# A nanobody against the sheet face of organic hydroperoxide resistance protein

The surface covered by this nanobody is a stretch of β-sheet, with neighbouring loops, a little helix and the C-terminal tail, on the organic hydroperoxide resistance protein of Limosilactobacillus fermentum. It presents aromatic and charged side chains close together. Every structure, contact and outcome described here comes from computational prediction, and none has been measured.

Target sequence: MTFRSLYHTEVINDAGLNGHARVTLGGDLDVLTSSPLQDDPGTNPEQLLGLALATCLNATIEAEEGRRGLEHAAEVKVGVDMGKDTEGYQFFLDCQVRIPQVAEAEAQEILVKCERRCPVSKIVGSSQNVRVHLVKQFAF

Starting nanobody: QVQLQESGGGLVQAGGSLRLSCAASGSISSLDILTWYRQAPGKQREWVATMWPGDIILYASSVEGRFTLSRDNAKNTVYLQMNSLKPEDTAVYYCNLYRDKVSYWGQGTQVTVSS

Structure prediction before any mutation:
């Protein structure tokens, strides 16, 4: 399979945990970052990772809802936790998905299909630290 | 294809203890993700504790130090040991098992903590 780049962007963090991270090509997003373990303003890798997954997966589900003639009603909520291990820290992602317009069996079929199509899910989905599952109501 | 059944709930006075059990219909894998949630009447469902692969256990701050999640693979059972119970722990407790992209839920067990 030969890939052609359909979109290219670049981001930089030259400050570390406390400072700014920004888009340098293809946009102008600039965000303040800070430690999640301190009471400081700013975002963090946990929130950015959660936002990336929630956005990408819900957009993928929206496209599948459209292919089935459904109006978009799906919601994606991602819980992100950080825990210590013997070599530092790990993140854990609990991605909860609601697809309320269809019965549970069809909602599950949609979710399985969308996990295969979602670019972010393709990057993170084989990790033992990530789960993506259908819920009738969010549990956080 | 996994069925879960919670048990061990009941009425207990504040400061007391209960152990909840979640029996699975088949073997529990080291790759399964095991979670307890709870829901009080009129409130949103709340995460309580999760055991991730590698025996990494994370607890919600409201229960850390009081609750202990464990499992017994020989009995295909997940446990939640709840100590120093408070009235705000009153809820229906749900067990969840995640395997191969599928979440399995139990029907819940009621815990009532009286003052």
């Amino acid at each position: 399979m030969t890939f052609r780049s359909l979109y290219h962007t670049e981001v930089i963090n030259d400050a570390g945990l406390n400072g700014h991270a920004r888009v340098t090509l293809g946009g102008d997003l600039d965000v303040l970052t800070s430690s999640p373990l301190q009471d400081d303003p700013g975002t963090n890798p946990e929130q950015l990772l959660g936002l990336a997954l929630a956005t990408c997966l819900n957009a993928t589900i929206e496209a599948e809802e459209g292919r089935r003639g459904l109006e978009h009603a799906a919601e994606v909520k991602v819980g992100v936790d950080m825990g210590k291990d013997t070599e530092g820290y790990q993140f854990f992602l609990d991605c909860q998905v609601r697809i309320p317009q269809v019965a549970e069996a069809e909602a599950q079929e949609i979710l399985v299909k969308c996990e295969r199509r979602c670019p972010v899910s393709k990057i993170v989905g084989s990790s033992q630290n990530v789960r993506v599952h259908l819920v009738k109501q969010f549990a956080f | 294809q996994v069925q879960l059944q919670e048990s061990g709930g009941g009425l207990v006075q504040a400061g007391g203890s209960l152990r909840l059990s979640c029996a699975a219909s088949g073997s529990i894998s080291s790759l399964d993700i095991l979670t307890w949630y709870r829901q009080a009447p009129g409130k949103q469902r709340e995460w309580v504790a999760t055991m991730w692969p590698g025996d990494i256990i994370l607890y919600a701050s409201s229960v850390e130090g009081r609750f202990t999640l464990s499992r017994d693979n020989a009995k295909n059972t997940v446990y939640l040991q709840m100590n120093s119970l408070k009235p705000e722990d009153t809820a229906v407790y749900y067990c969840n098992l995640y395997r191969d992209k599928v979440s399995y839920w139990g029907q819940g067990t009621q815990v009532t903590v009286s003052s």

Residues are numbered sequentially along each chain, without an antibody numbering scheme. At the start, the binder's CDR2 loop lies over target Phe92, CDR3 runs beside the target strand bearing Arg131 and His133, and framework residues meet the target's tail. Each trial alters the running best and is compared with it.

## Trial 1: I56T

I56T ranks about level with the starting design, which remains the running best. In the binder's CDR2, Ile56 rests against target Phe92, and threonine does the same. A smaller, more polar branched side chain apparently serves this limited contact equally well.

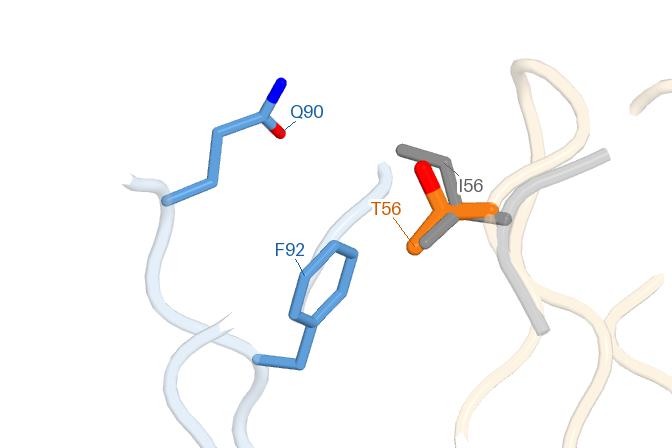
I56T beside target Gln90 and Phe92, with the old side chain in gray, the new one in orange and target residues in blue. In every panel, a dashed line is a polar contact in that particular model; only those that persist from model to model count as bonds in the text.

## Trial 2: L31S+D55G

L31S+D55G comes out ahead in the prediction and becomes the running best. Binder Leu31 in CDR1 touches target Gln128, whereas serine has no steady partner. Position 55 in CDR2 has none before or after.

In the framework, binder Trp47 gains contact with target Phe140 but loses its backbone hydrogen bond to Ala139, and binder Tyr37 loses its hydrogen bond to target Asp94. These exchanges do not explain the gain. Glycine might ease the CDR2 turn, but neither substitution is tested alone.

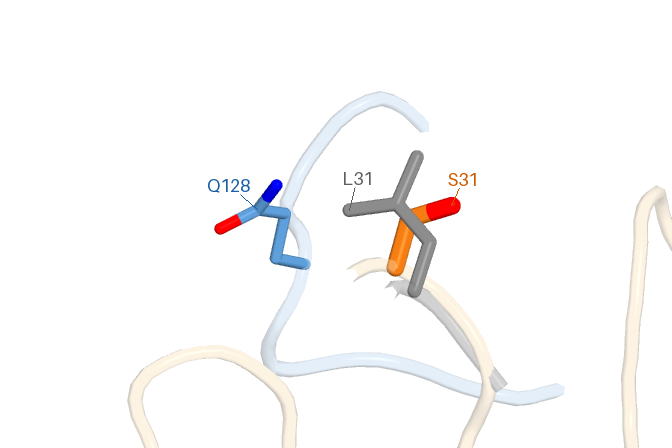
L31S beside target Gln128.

## Trial 3: L58F+Y98E

L58F+Y98E is predicted to bind better, and both substitutions are carried forward. In CDR2, Leu58 meets target Asp81 and Phe92, and phenylalanine extends that coverage to Met82 and Gly83. Because glycine has no side chain, it leaves backbone open for a flat ring to lie against.

In CDR3, Glu98 forms a salt bridge with target Arg131, giving up the tyrosine's contacts with Val132 and His133, including a hydrogen bond to the Val132 backbone. Among other shifts, binder Trp47 recovers its backbone bond to target Ala139, while binder Ser103 loses its bond to His133. Either substitution could account for the improvement.

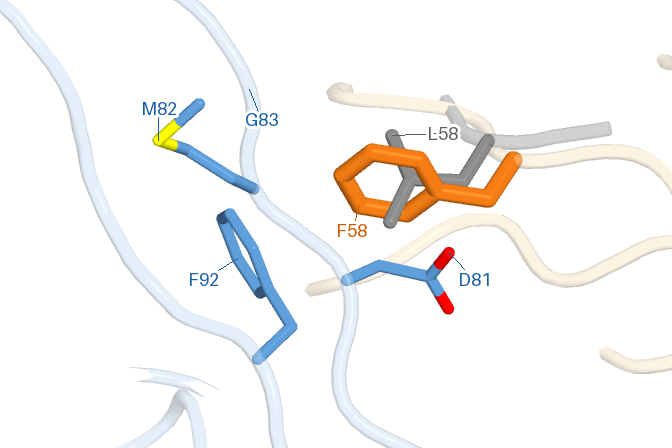
L58F with target Asp81, Met82, Gly83 and Phe92.

## Trial 4: F58L

The reversion F58L scores far below the running best, so Phe58 stays. Leucine still reaches target Asp81 and Phe92 but no longer covers Met82 and Gly83. With binder Glu98 unchanged, this trial isolates position 58: the phenylalanine matters greatly, probably because its ring spans more of the strand.

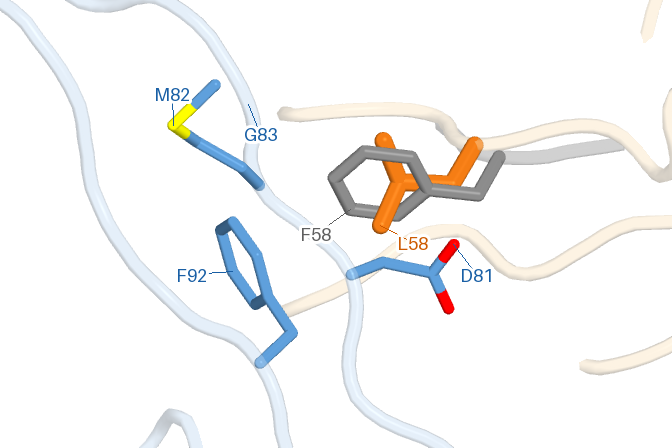
F58L against target Asp81, Met82, Gly83 and Phe92.

## Trial 5: I33L+K101H

With I33L+K101H, the nanobody is far less likely to bind, by the model, and the pair is dropped. In the running best, Ile33 of CDR1 leans on target Arg131, and Lys101 of CDR3 forms a salt bridge with Glu115 on a target helix.

The variant cannot be placed reliably, so its contacts are unknown. Histidine, shorter and mostly neutral, would be a poor replacement in the salt bridge, although leucine's different branching could also disturb the fit at Arg131.

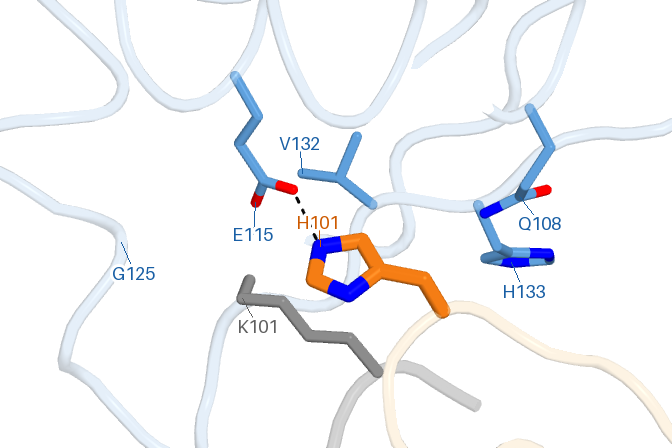
K101H with nearby target residues, including Glu115, Gly125 and His133.

## Trial 6: S31K+W52Y

S31K+W52Y ranks far worse and is not kept. Binder Ser31 only grazes target Gln128, but Trp52 in CDR2 spreads across target Phe92, Leu93 and Asp94 and the neighbouring stretch from Asn129 to Arg131.

No dependable arrangement emerges for the variant. Loss of the broad indole ring is a plausible cause, though the added lysine may contribute.

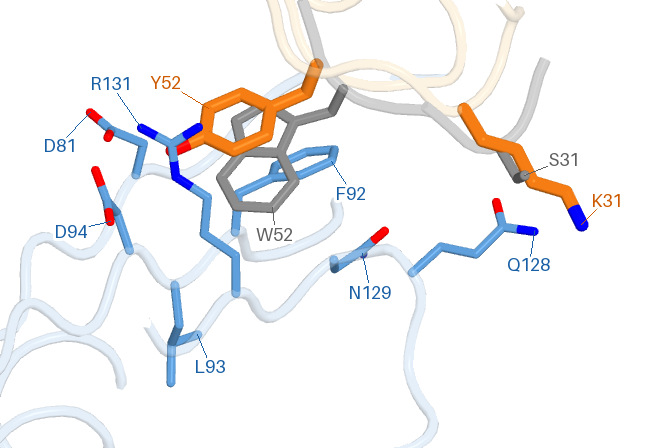
W52Y and S31K with target residues including Phe92, Asp94, Gln128 and Arg131.

## Trial 7: I56F

I56F scores above the running best and takes its place. Where isoleucine touches only target Phe92, binder Phe56 also reaches Gly83, Asp85 and Gln90. The gain belongs to this single substitution, and it likely reflects the ring covering surface that neither isoleucine nor threonine reaches. Binder Trp52, Phe56 and Phe58 now form an aromatic cluster around target Phe92.

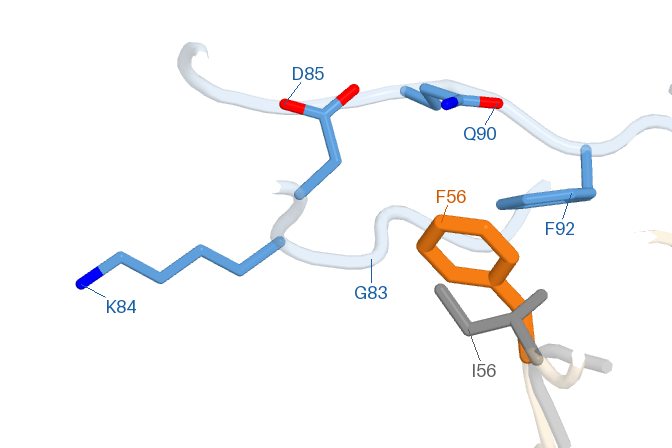
I56F with target Gly83, Lys84, Asp85, Gln90 and Phe92.

## Trial 8: F56L+N96Y

F56L+N96Y falls far behind in the prediction and is discarded. It removes both the Phe56 ring and the CDR3 asparagine that hydrogen-bonds to target Arg131. The model leaves the variant's position uncertain. Leucine may cover too little of the sheet, and a bulky tyrosine may crowd the arginine, but this trial cannot separate the two.

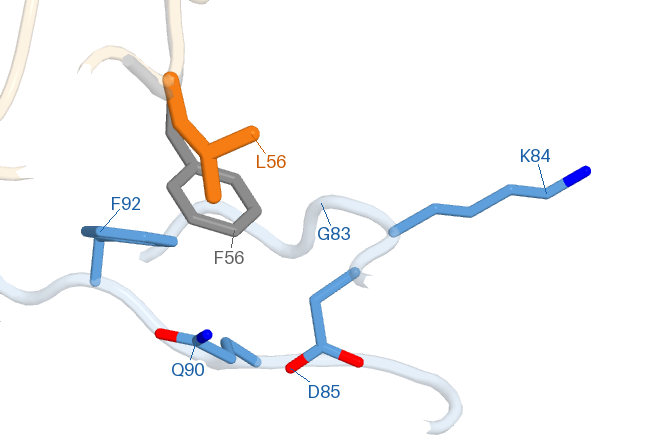
F56L near target Gly83, Asp85, Gln90 and Phe92.

## Trial 9: P53L+F56W

Predicted binding is far worse for P53L+F56W, and the running best stands. In CDR2, Leu53 touches target Gln128 as proline does. Binder Trp56 retains target Gly83, Gln90 and Phe92 but loses Asp85, and binder Tyr37 loses its hydrogen bond to target Arg131.

These changes look modest for so large a drop. Proline may help to shape the loop, or the larger indole may fit awkwardly.

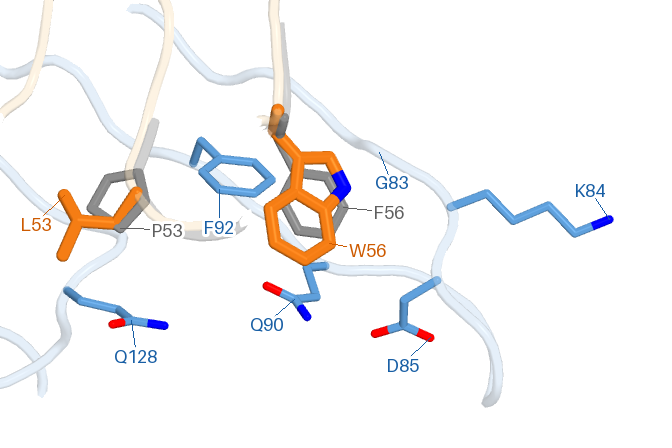
F56W and P53L with target residues including Gly83, Gln90, Phe92 and Gln128.

## Trial 10: P53H+K101E

P53H+K101E ranks far below the running best and is set aside. It replaces the CDR2 proline next to target Gln128 and reverses the charge of the CDR3 lysine paired with target Glu115.

The modelled complex is too uncertain to supply new contacts. Repulsion between the two glutamates is a reasonable inference, but a change in CDR2 shape could also be responsible.

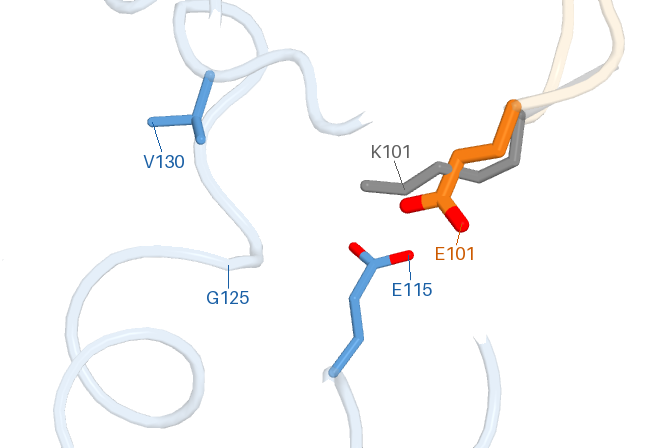
K101E, laid onto the earlier design's pose, with target Glu115, Gly125 and Val130.

## Trial 11: F56P+E98Y

F56P+E98Y comes out behind in the prediction, and neither substitution is retained. Binder Pro56 holds only target Phe92 out of the patch that phenylalanine covers. Binder Tyr98 regains target Val132 and His133 at the cost of the salt bridge to Arg131, which also loses its hydrogen bonds with binder Tyr37 and Asn96. Both the reduced coverage and the thinner polar network may count against it.

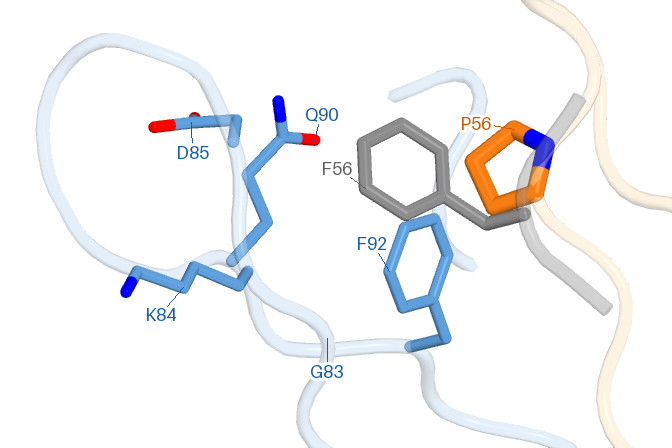
F56P beside target Gly83, Asp85, Gln90 and Phe92.

## Trial 12: W52Y+E98Y

The model makes W52Y+E98Y far less likely to bind, leaving the running best unchanged. Binder Tyr52 meets target Phe92 and Asn129 but misses Leu93, Asp94, Val130 and Arg131.

Binder Tyr98 makes the same exchange as in trial 11, and target Arg131 again loses its bonds with binder Tyr37 and Asn96. The backbone bond from binder Trp47 to target Ala139 goes too. The repeated pattern suggests that Glu98 helps organise the groups around the arginine, although its share of the drop is not isolated.

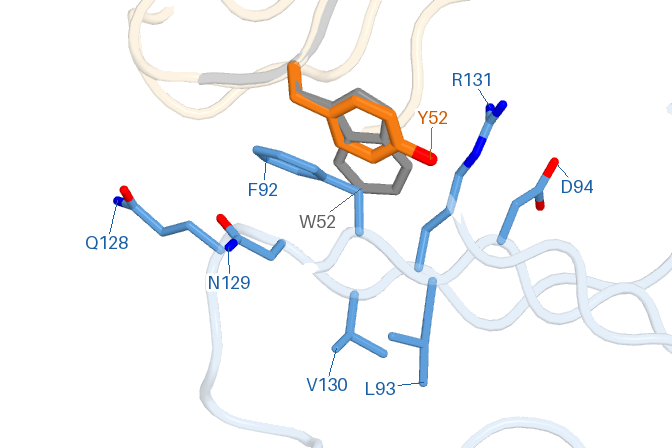
W52Y with target Phe92 to Asp94 and Gln128 to Arg131.

## Trial 13: F56L

F56L alone is predicted to bind far worse, so Phe56 is kept. Leucine touches target Gly83 and Phe92 but falls short of Asp85 and Gln90. Hydrophobicity thus seems insufficient here without the ring's reach and flat shape. This substitution could explain the large drop in trial 8 by itself, leaving the effect of N96Y unknown.

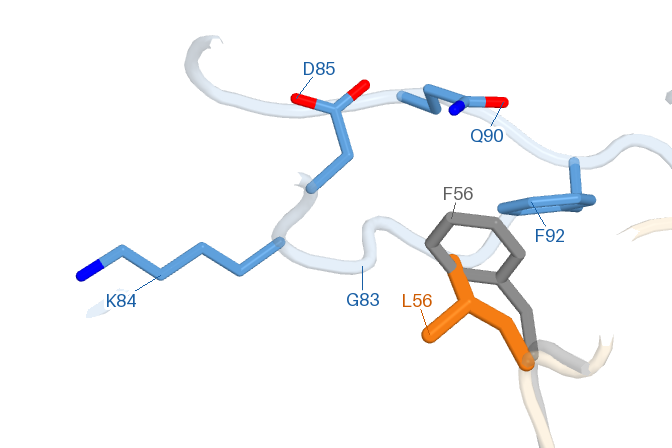
F56L with target Gly83, Lys84, Asp85, Gln90 and Phe92.

## Trial 14: P53W+F56Y

P53W+F56Y ranks worse and is not adopted. Binder Trp53 keeps target Gln128, adds Gln90 and Phe92, and hydrogen-bonds to Asn129. Binder Tyr56 stays on Phe92 and hydrogen-bonds to Gln90 but leaves Gly83 and Asp85, while binder Trp52 loses touch with target Asp94.

New hydrogen bonds need not bring a net gain, since their partners must first shed water. Here they may fail to repay a disturbance of the aromatic cluster.

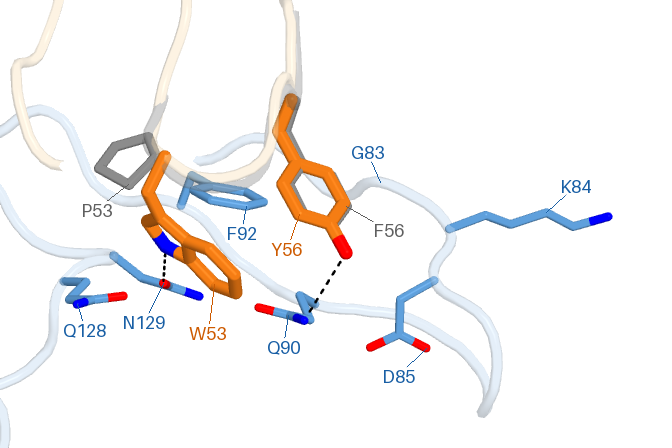
F56Y and P53W with target residues including Gln90, Phe92, Gln128 and Asn129.

## Trial 15: F56L+F58I

F56L+F58I scores far below the running best and is rejected. Aliphatic side chains replace both CDR2 phenylalanines that share target Gly83 and Phe92, and the model finds no trustworthy placement. The result agrees with trials 4 and 13, in which losing either ring is costly, although isoleucine at position 58 is not tested separately.

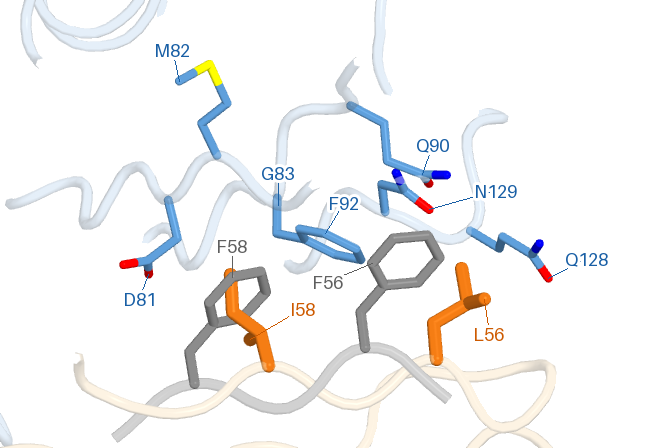
F56L and F58I with target residues including Asp81, Gly83, Gln90 and Phe92.

## The resulting design

The overall best is the design from trial 7, carrying L31S+D55G+I56F+L58F+Y98E. It ranks far better than the starting nanobody, and its interface is predicted with moderate confidence.

Final nanobody: QVQLQESGGGLVQAGGSLRLSCAASGSISSSDILTWYRQAPGKQREWVATMWPGGFIFYASSVEGRFTLSRDNAKNTVYLQMNSLKPEDTAVYYCNLERDKVSYWGQGTQVTVSS

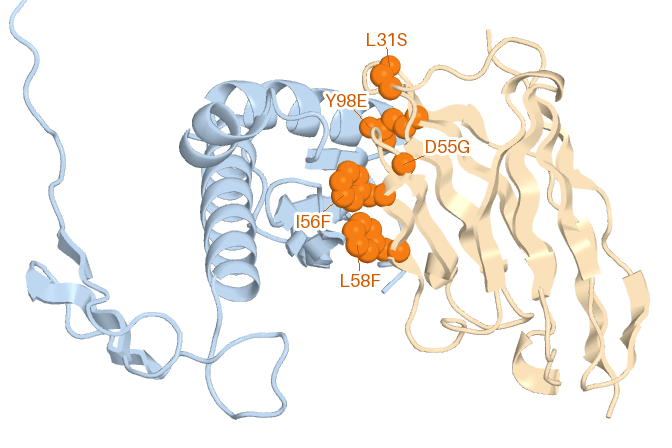
The whole final complex, with the target in pale blue, the binder in pale orange and the side chains that differ from the start as orange spheres.

## What this target wants from a binder

The predictions favor an aromatic CDR2 around target Phe92 and over Gly83. The firmest evidence is for phenylalanine at binder positions 56 and 58, each supported by single substitutions. Tryptophan at 52 supplies the broadest coverage of the sheet, and every variant lacking Trp52 or Pro53 ranks lower, though always with a second substitution present.

Beside this cluster, the favored design offers complementary polar groups. Binder Glu98, Asn96 and Tyr37 engage target Arg131, with binder Ile33 alongside, and binder Lys101 pairs with target Glu115. Framework Trp47 and Gln44 hold the target's tail. These preferences are less certain, resting on modelled contacts and, at some positions, paired substitutions.

The predictions argue most clearly against leucine at 56 or 58. More tentatively, they disfavor tyrosine, tryptophan or proline at 56, a smaller ring at 52, replacing the proline at 53, and giving up the charges at 98 and 101.